A single tryptophan sits among the phenylalanines and tyrosines of a helical patch on today's target, a sigma factor from Odoribacter splanchnicus (the sequence may cover just one domain). Nearby, the surface turns acidic, with a cluster of glutamate and aspartate side chains.

Here is the target: MSFSSTDEYQKFETLFKQYYSGLVVYASRFTGNTENAEDFVHDLFIHIWEDNRILGTDHIKAYLFRNIQ

And here is the starting design, a 94-residue minibinder built around three helices: MSEAERRRQARLSARMRALAREAYDYRSELIEEDERNRPGGAVPPEVQRLAFGVFFFQERVARRPSDIAILERIVQQLDALVERMQAVKRRRQQ

Every structure and outcome below is computed, with each design judged at its predicted interface, and nothing is measured. Each trial makes its substitutions in the running best. At first that is the starting design, which has no reliable placement on the target and so no contacts we can trust.

Trial 1 is p.Phe55Arg, in the binder's second helix, where the old ring has no established partner. After this substitution, predicted affinity is about level with the running best. Trading an aromatic ring for a positive charge leaves the placement uncertain, and Phe55 stays.

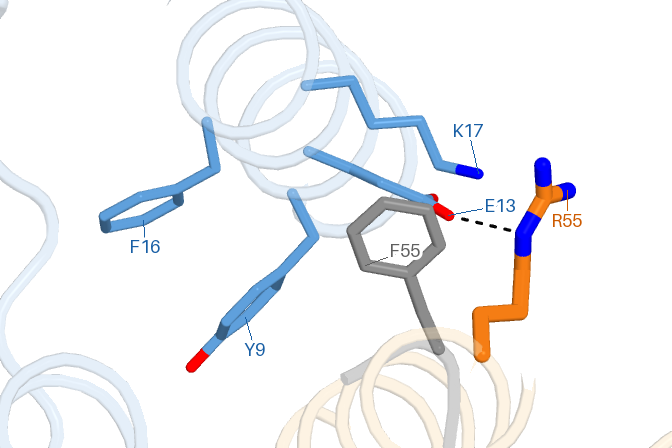
The p.Phe55Arg site near target Tyr9, Glu13, Phe16 and Lys17, with the old side chain in gray, the new one in orange and target residues in blue. Dashes in these pictures mark polar contacts in a single prediction; the text goes by what most predictions agree on, which may be fewer bonds.

Trial 2, p.Phe52Ile + p.Arg60Phe, changes two more second-helix residues with unknown contacts. In this variant, the modelled bond with the target is weaker. There is still no dependable pose, and we can't tell which substitution is responsible.

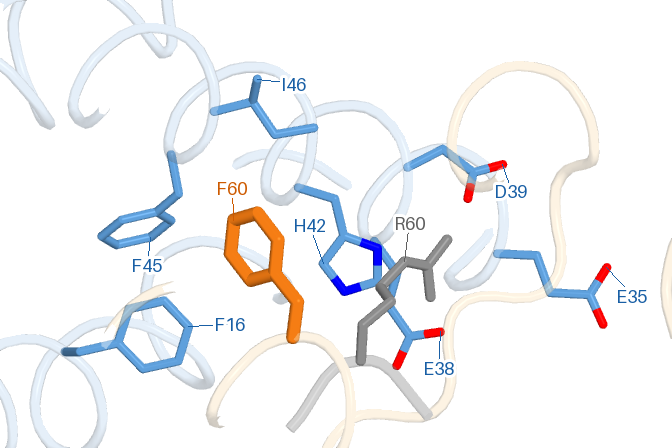
The p.Arg60Phe site, with target residues including Glu38, Asp39 and His42.

Trial 3, p.Phe57Asp + p.Arg73Leu, spans the second and third helices, again with no known contacts to start from. The pair leaves the binder weaker in the prediction, and still unplaced. Both substitutions make it more negative, which may be unhelpful near an acidic surface.

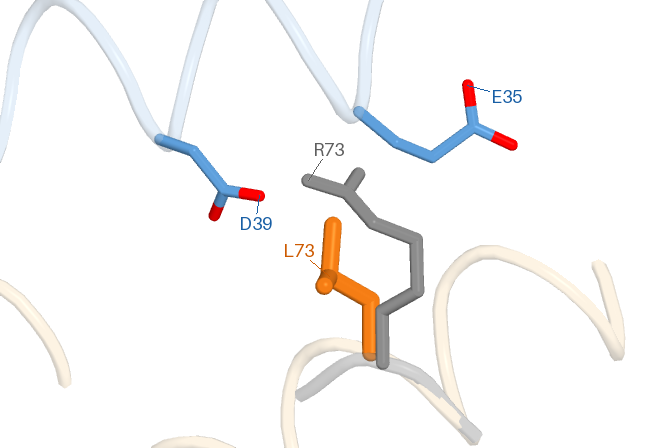
The p.Arg73Leu site by target Glu35 and Asp39, with the old binder laid onto the new pose.

Trial 4 changes binder Arg73 alone, its partners still unknown, with p.Arg73Thr. The variant comes out with a loss in predicted affinity. No pose emerges to explain it, though threonine gives up both the charge and the reach of arginine.

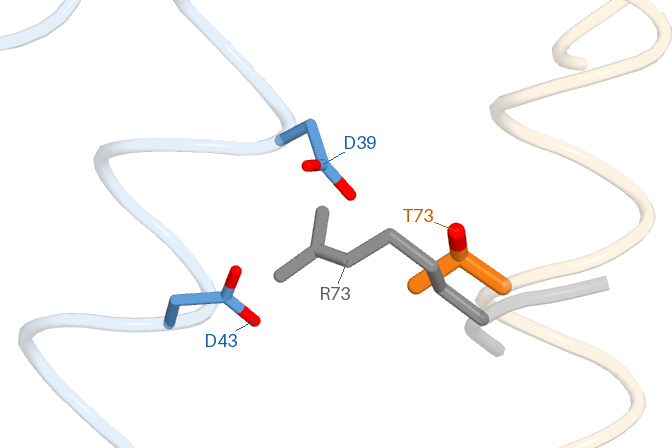
The p.Arg73Thr site, with target Asp39 and Asp43.

Trial 5, p.Gln77Glu, puts a charge on a third-helix residue with no established contacts. After this substitution, the binder is expected to bind less well than the running best. Its position remains uncertain, so repulsion from the target's acids is only a guess.

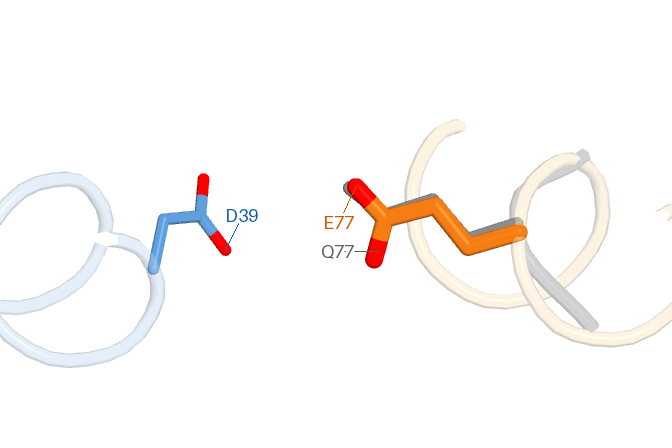
The p.Gln77Glu site by target Asp39, with the old binder laid onto the new pose.

Trial 6 returns to the binder's unplaced Arg73 with p.Arg73Met. Here the computed bond is weaker, and the pose stays unresolved. Methionine keeps much of arginine's length, so the charge or hydrogen bonding is probably what both it and threonine are missing.

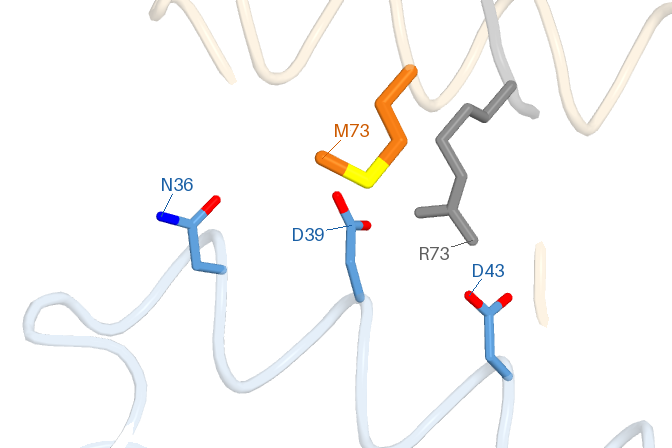
The p.Arg73Met site, with target Asn36, Asp39 and Asp43.

Trial 7 moves to the first helix with p.Arg27Tyr, where the arginine has no known partner. This makes for a weaker predicted binder. With neither version reliably docked, contacts can't tell us why.

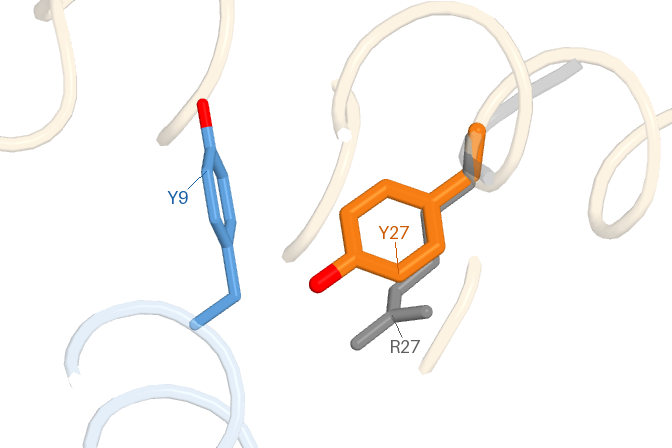
The p.Arg27Tyr site by target Tyr9, with the old binder laid onto the new pose.

Trial 8 is p.Ala51Pro, at a second-helix alanine whose contacts are also unknown. Predicted affinity falls, and the placement remains doubtful. Proline lacks the backbone NH that helices use for hydrogen bonding, so it may distort this one.

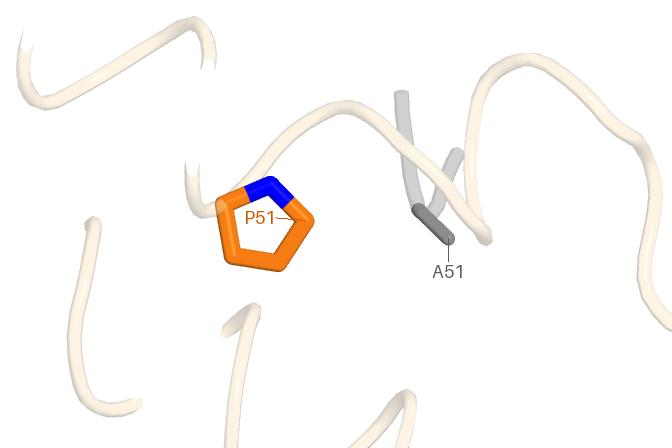
The p.Ala51Pro site, with the old binder laid onto the new pose and no target residue close enough to draw.

Trial 9, p.Phe56Met, replaces another second-helix ring with no established partner. After this substitution, the binder shows a gain in predicted affinity and becomes the running best. It now has a credible pose, with Met56 nestled against target Phe16, His42, Phe45 and Ile46, and a backbone hydrogen bond linking it to His42. A flexible hydrophobic chain probably fits this pocket more easily than a rigid ring.

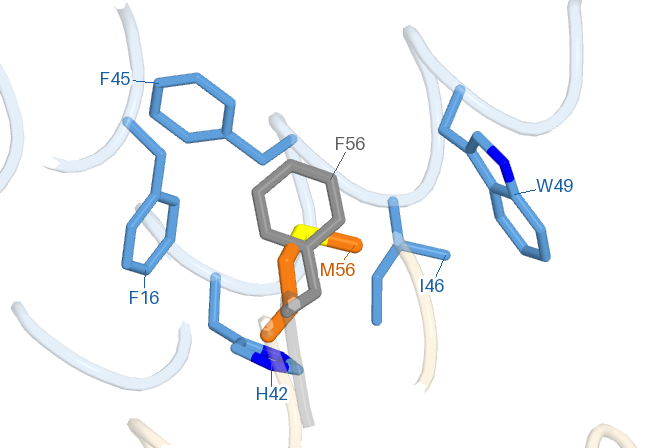
The p.Phe56Met site among target Phe16, His42, Phe45, Ile46 and Trp49.

Trial 10 is p.Ile70Arg, in the third helix, where the isoleucine rests against target Glu35, Asn36 and Asp39. The variant's modelled bond is about as strong as that of the running best. Arg70 forms salt bridges with both acids and a hydrogen bond to Asn36, and binder Arg27 pairs with target Glu13. But binder Ser66 and Asp67 lose backbone hydrogen bonds to target Glu35, so gains and losses may cancel. Ile70 stays.

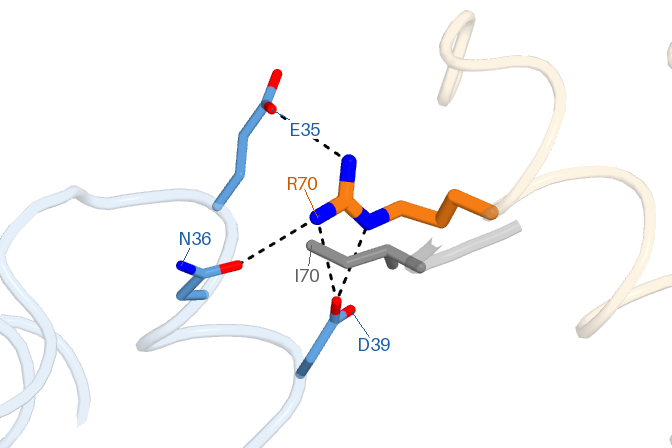
The p.Ile70Arg site, with target Glu35, Asn36 and Asp39.

Trial 11 is p.Arg49Phe. This second-helix arginine makes a salt bridge with target Glu8, and both touches and hydrogen-bonds to target Trp49 and Asn52. The substitution leaves an about equally good binder, by prediction. The ring lies against target Phe3, Trp49 and Asn52 and keeps the backbone hydrogen bond to Trp49. Extra packing seems to offset the lost polar contacts, and the arginine is retained.

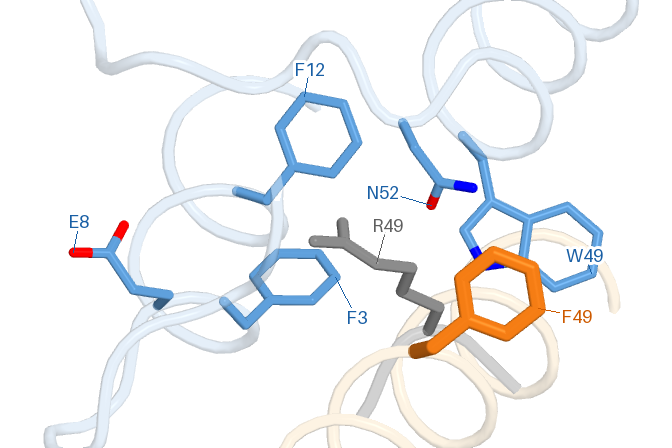
The p.Arg49Phe site, with target Phe3, Glu8, Phe12, Trp49 and Asn52.

Trial 12, p.Phe52Tyr, adds a hydroxyl to a binder ring surrounded by target Tyr9, Phe12, Glu13, Phe16 and Trp49. Predicted affinity is essentially unchanged. Tyr52 hydrogen-bonds to the backbone of Tyr9 but packs against only Tyr9 and Trp49, while binder Gln48 loses its own hydrogen bond to that backbone. It looks like an even trade, and it isn't carried forward.

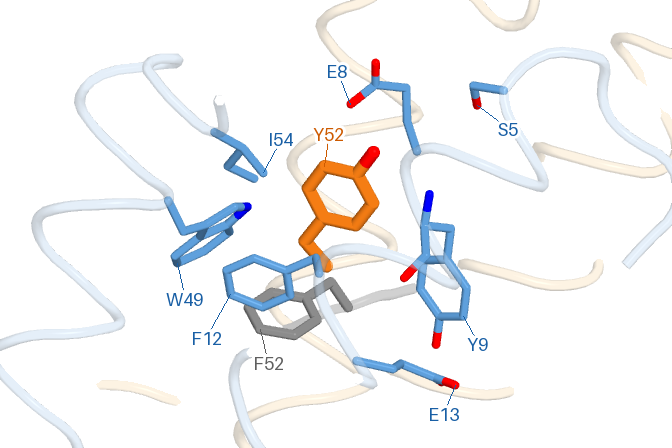
The p.Phe52Tyr site, with target residues including Tyr9, Phe12 and Trp49.

Trial 13 is p.Arg27Tyr + p.Arg63Tyr. Binder Arg27 only grazes target Phe3, while Arg63, in the second helix, leans on target Tyr20 and forms a salt bridge with Glu38. After both substitutions, computed affinity drops, and the pose is no longer reliable. Losing the salt bridge could matter, but p.Arg27Tyr was already unfavorable alone in the starting design, so we can't assign the blame.

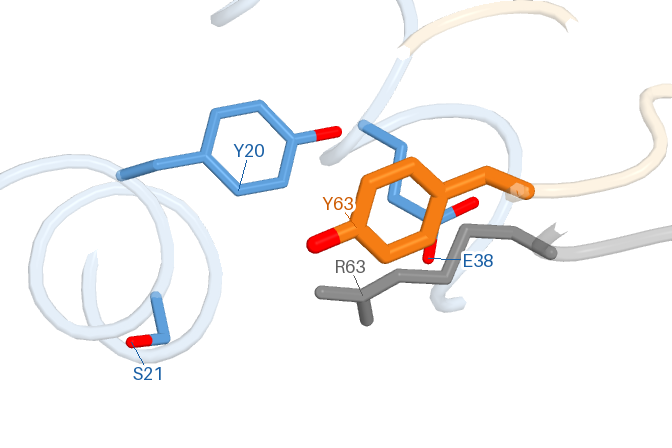
The p.Arg63Tyr site, with target Tyr20, Ser21 and Glu38.

Trial 14, p.Arg63Lys, changes just that arginine beside target Tyr20 and Glu38. In this variant, the predicted bond is far stronger, making it the new running best. Lys63 touches both residues but makes no salt bridge. Elsewhere, binder Gln48 reaches target Phe3 and Asp7, and Met56 reaches target Trp49 as binder Arg49 stops packing there. The slimmer side chain may let the helix settle differently, though the contacts don't explain so large a gain.

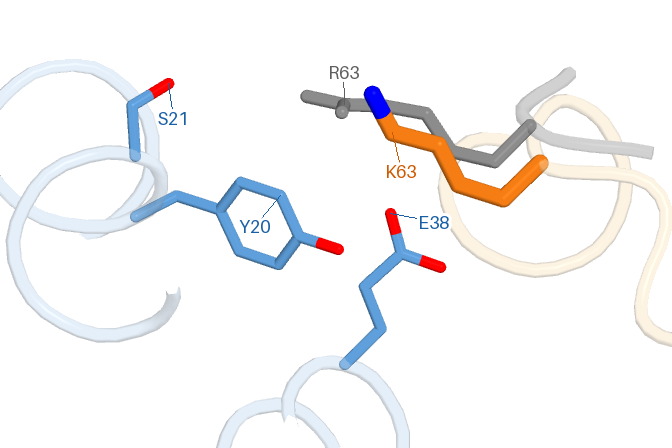
The p.Arg63Lys site, with target Tyr20, Ser21 and Glu38.

Trial 15 tests p.Arg60Phe by itself. Binder Arg60 sits against target Glu38, Asp39 and His42, with salt bridges to both acids. The substitution leaves a far weaker predicted binder, with no trustworthy pose. A nonpolar ring can't pair with carboxylates, so it likely removes an electrostatic anchor.

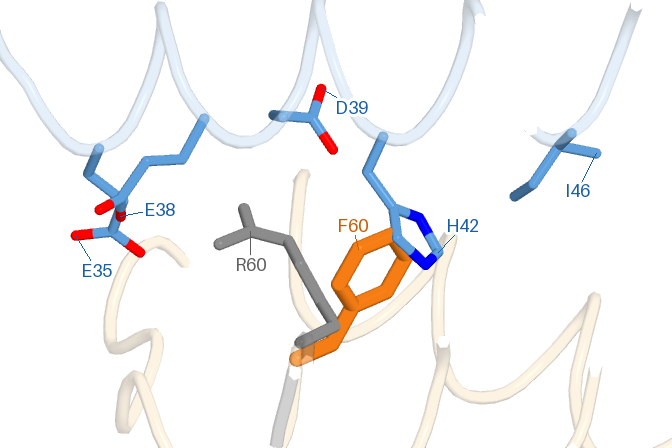
The p.Arg60Phe site near target Glu38, Asp39 and His42, with the variant laid onto the earlier design's pose.

Trial 16 is p.Phe52Ile + p.Asp67Ser. Binder Phe52 still touches target Tyr9, Phe12, Glu13, Phe16 and Trp49, while Asp67, in a loop, makes a backbone hydrogen bond to target Glu35. Predicted affinity rises, and both substitutions join the running best. Ile52 packs against target Glu8, Tyr9, Phe12 and Trp49, Ser67 keeps the hydrogen bond, and Met56 now reaches target Phe12. A smaller residue may make room for the methionine, or removing an acid may ease repulsion from Glu35. This trial can't separate the two.

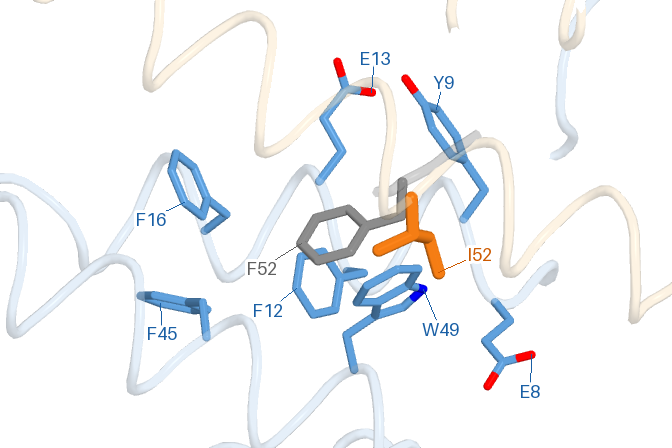
The p.Phe52Ile site, with target residues including Glu8, Tyr9, Phe12 and Trp49.

Trial 17, p.Gly53Gln, adds a side chain where the second helix just brushes target Trp49. After this substitution, the binder gains predicted affinity and takes over as the running best. Gln53 packs against target Ile46, and the pose shifts. In the first helix, binder Arg27 hydrogen-bonds to target Tyr9, while binder Ile31 and Glu35 leave target Met1 for Phe3 and Ser2, respectively. Glutamine may fill a gap, and it also favors a helix more than glycine does.

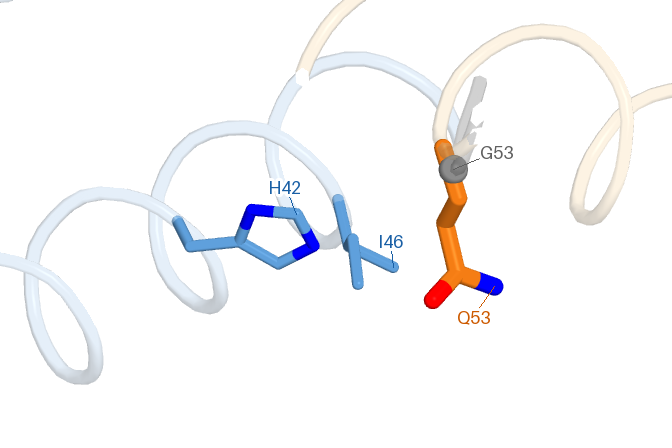
The p.Gly53Gln site by target His42 and Ile46, with the old binder laid onto the new pose.

Trial 18 is p.Met56Asp, at the binder methionine now enclosed by target Phe12, Phe16, His42, Phe45 and Ile46. The variant's modelled bond is far weaker, and its placement becomes uncertain. Aspartate is probably too short to fill this greasy pocket, and its charge would be costly to bury.

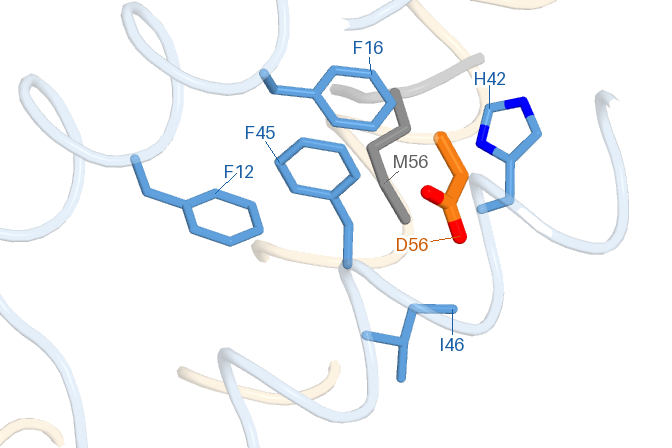
The p.Met56Asp site among target Phe12, Phe16, His42, Phe45 and Ile46.

Trial 19, p.Ile52Met, replaces the binder isoleucine lying against target Tyr9, Phe12 and Trp49. It leaves the binder far weaker in the prediction. Met52 touches the same residues, but binder Arg27 loses its hydrogen bond to target Tyr9, and binder Glu35 lets go of target Ser2 and the Phe3 backbone. Methionine's longer, more flexible chain may seat the binder differently and loosen the first helix's hold.

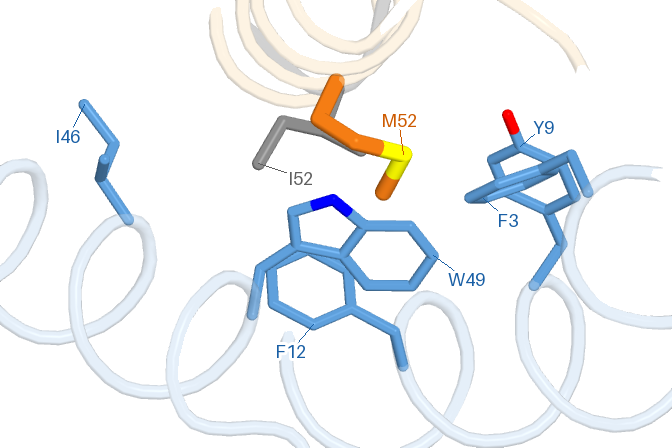
The p.Ile52Met site, with target Phe3, Tyr9, Phe12, Ile46 and Trp49.

The best design overall is the one from trial 17, carrying p.Phe52Ile + p.Gly53Gln + p.Phe56Met + p.Arg63Lys + p.Asp67Ser. It has a confidently modelled interface and is predicted to bind far better than the start.

Its sequence is: MSEAERRRQARLSARMRALAREAYDYRSELIEEDERNRPGGAVPPEVQRLAIQVFMFQERVAKRPSSIAILERIVQQLDALVERMQAVKRRRQQ

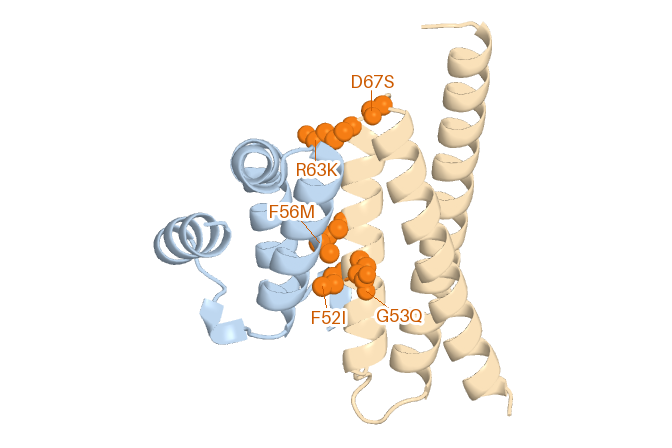
The whole final complex, with the target in pale blue, the binder in pale orange and side chains that differ from the start as orange spheres.

So what does this target want? The predictions favor a second helix that lays well-fitted side chains along its aromatic patch. Binder position 56 suits methionine, in the pocket of target Phe12, Phe16, His42, Phe45 and Ile46, over phenylalanine or aspartate. Position 52, against target Tyr9, Phe12 and Trp49, does much better with isoleucine than methionine, although isoleucine's advantage over phenylalanine is never isolated. Position 53 prefers glutamine to glycine beside target Ile46. Binder Phe55 extends the packing, while Ile31, Val43, Gln48 and Ala51 gather around target Phe3.

On the acidic side, the predictions favor keeping positive and hydrogen-bonding side chains. Binder Arg60 pairs with target Glu38 and hydrogen-bonds to Tyr20 and His42, while binder Arg73 and Gln77 both engage target Asp39. At the other end, binder Arg27 hydrogen-bonds to target Ser4 and Tyr9. Position 63 favors lysine over arginine, even though it isn't among the final contacts.

The things to avoid, on these predictions, are an acid at binder position 56 or 77, proline at 51, and uncharged replacements for Arg27, Arg60 or Arg73. Nor should you expect every added salt bridge or hydrogen bond to help, since those from Arg70 and Tyr52 come with losses elsewhere and no clear gain in predicted affinity.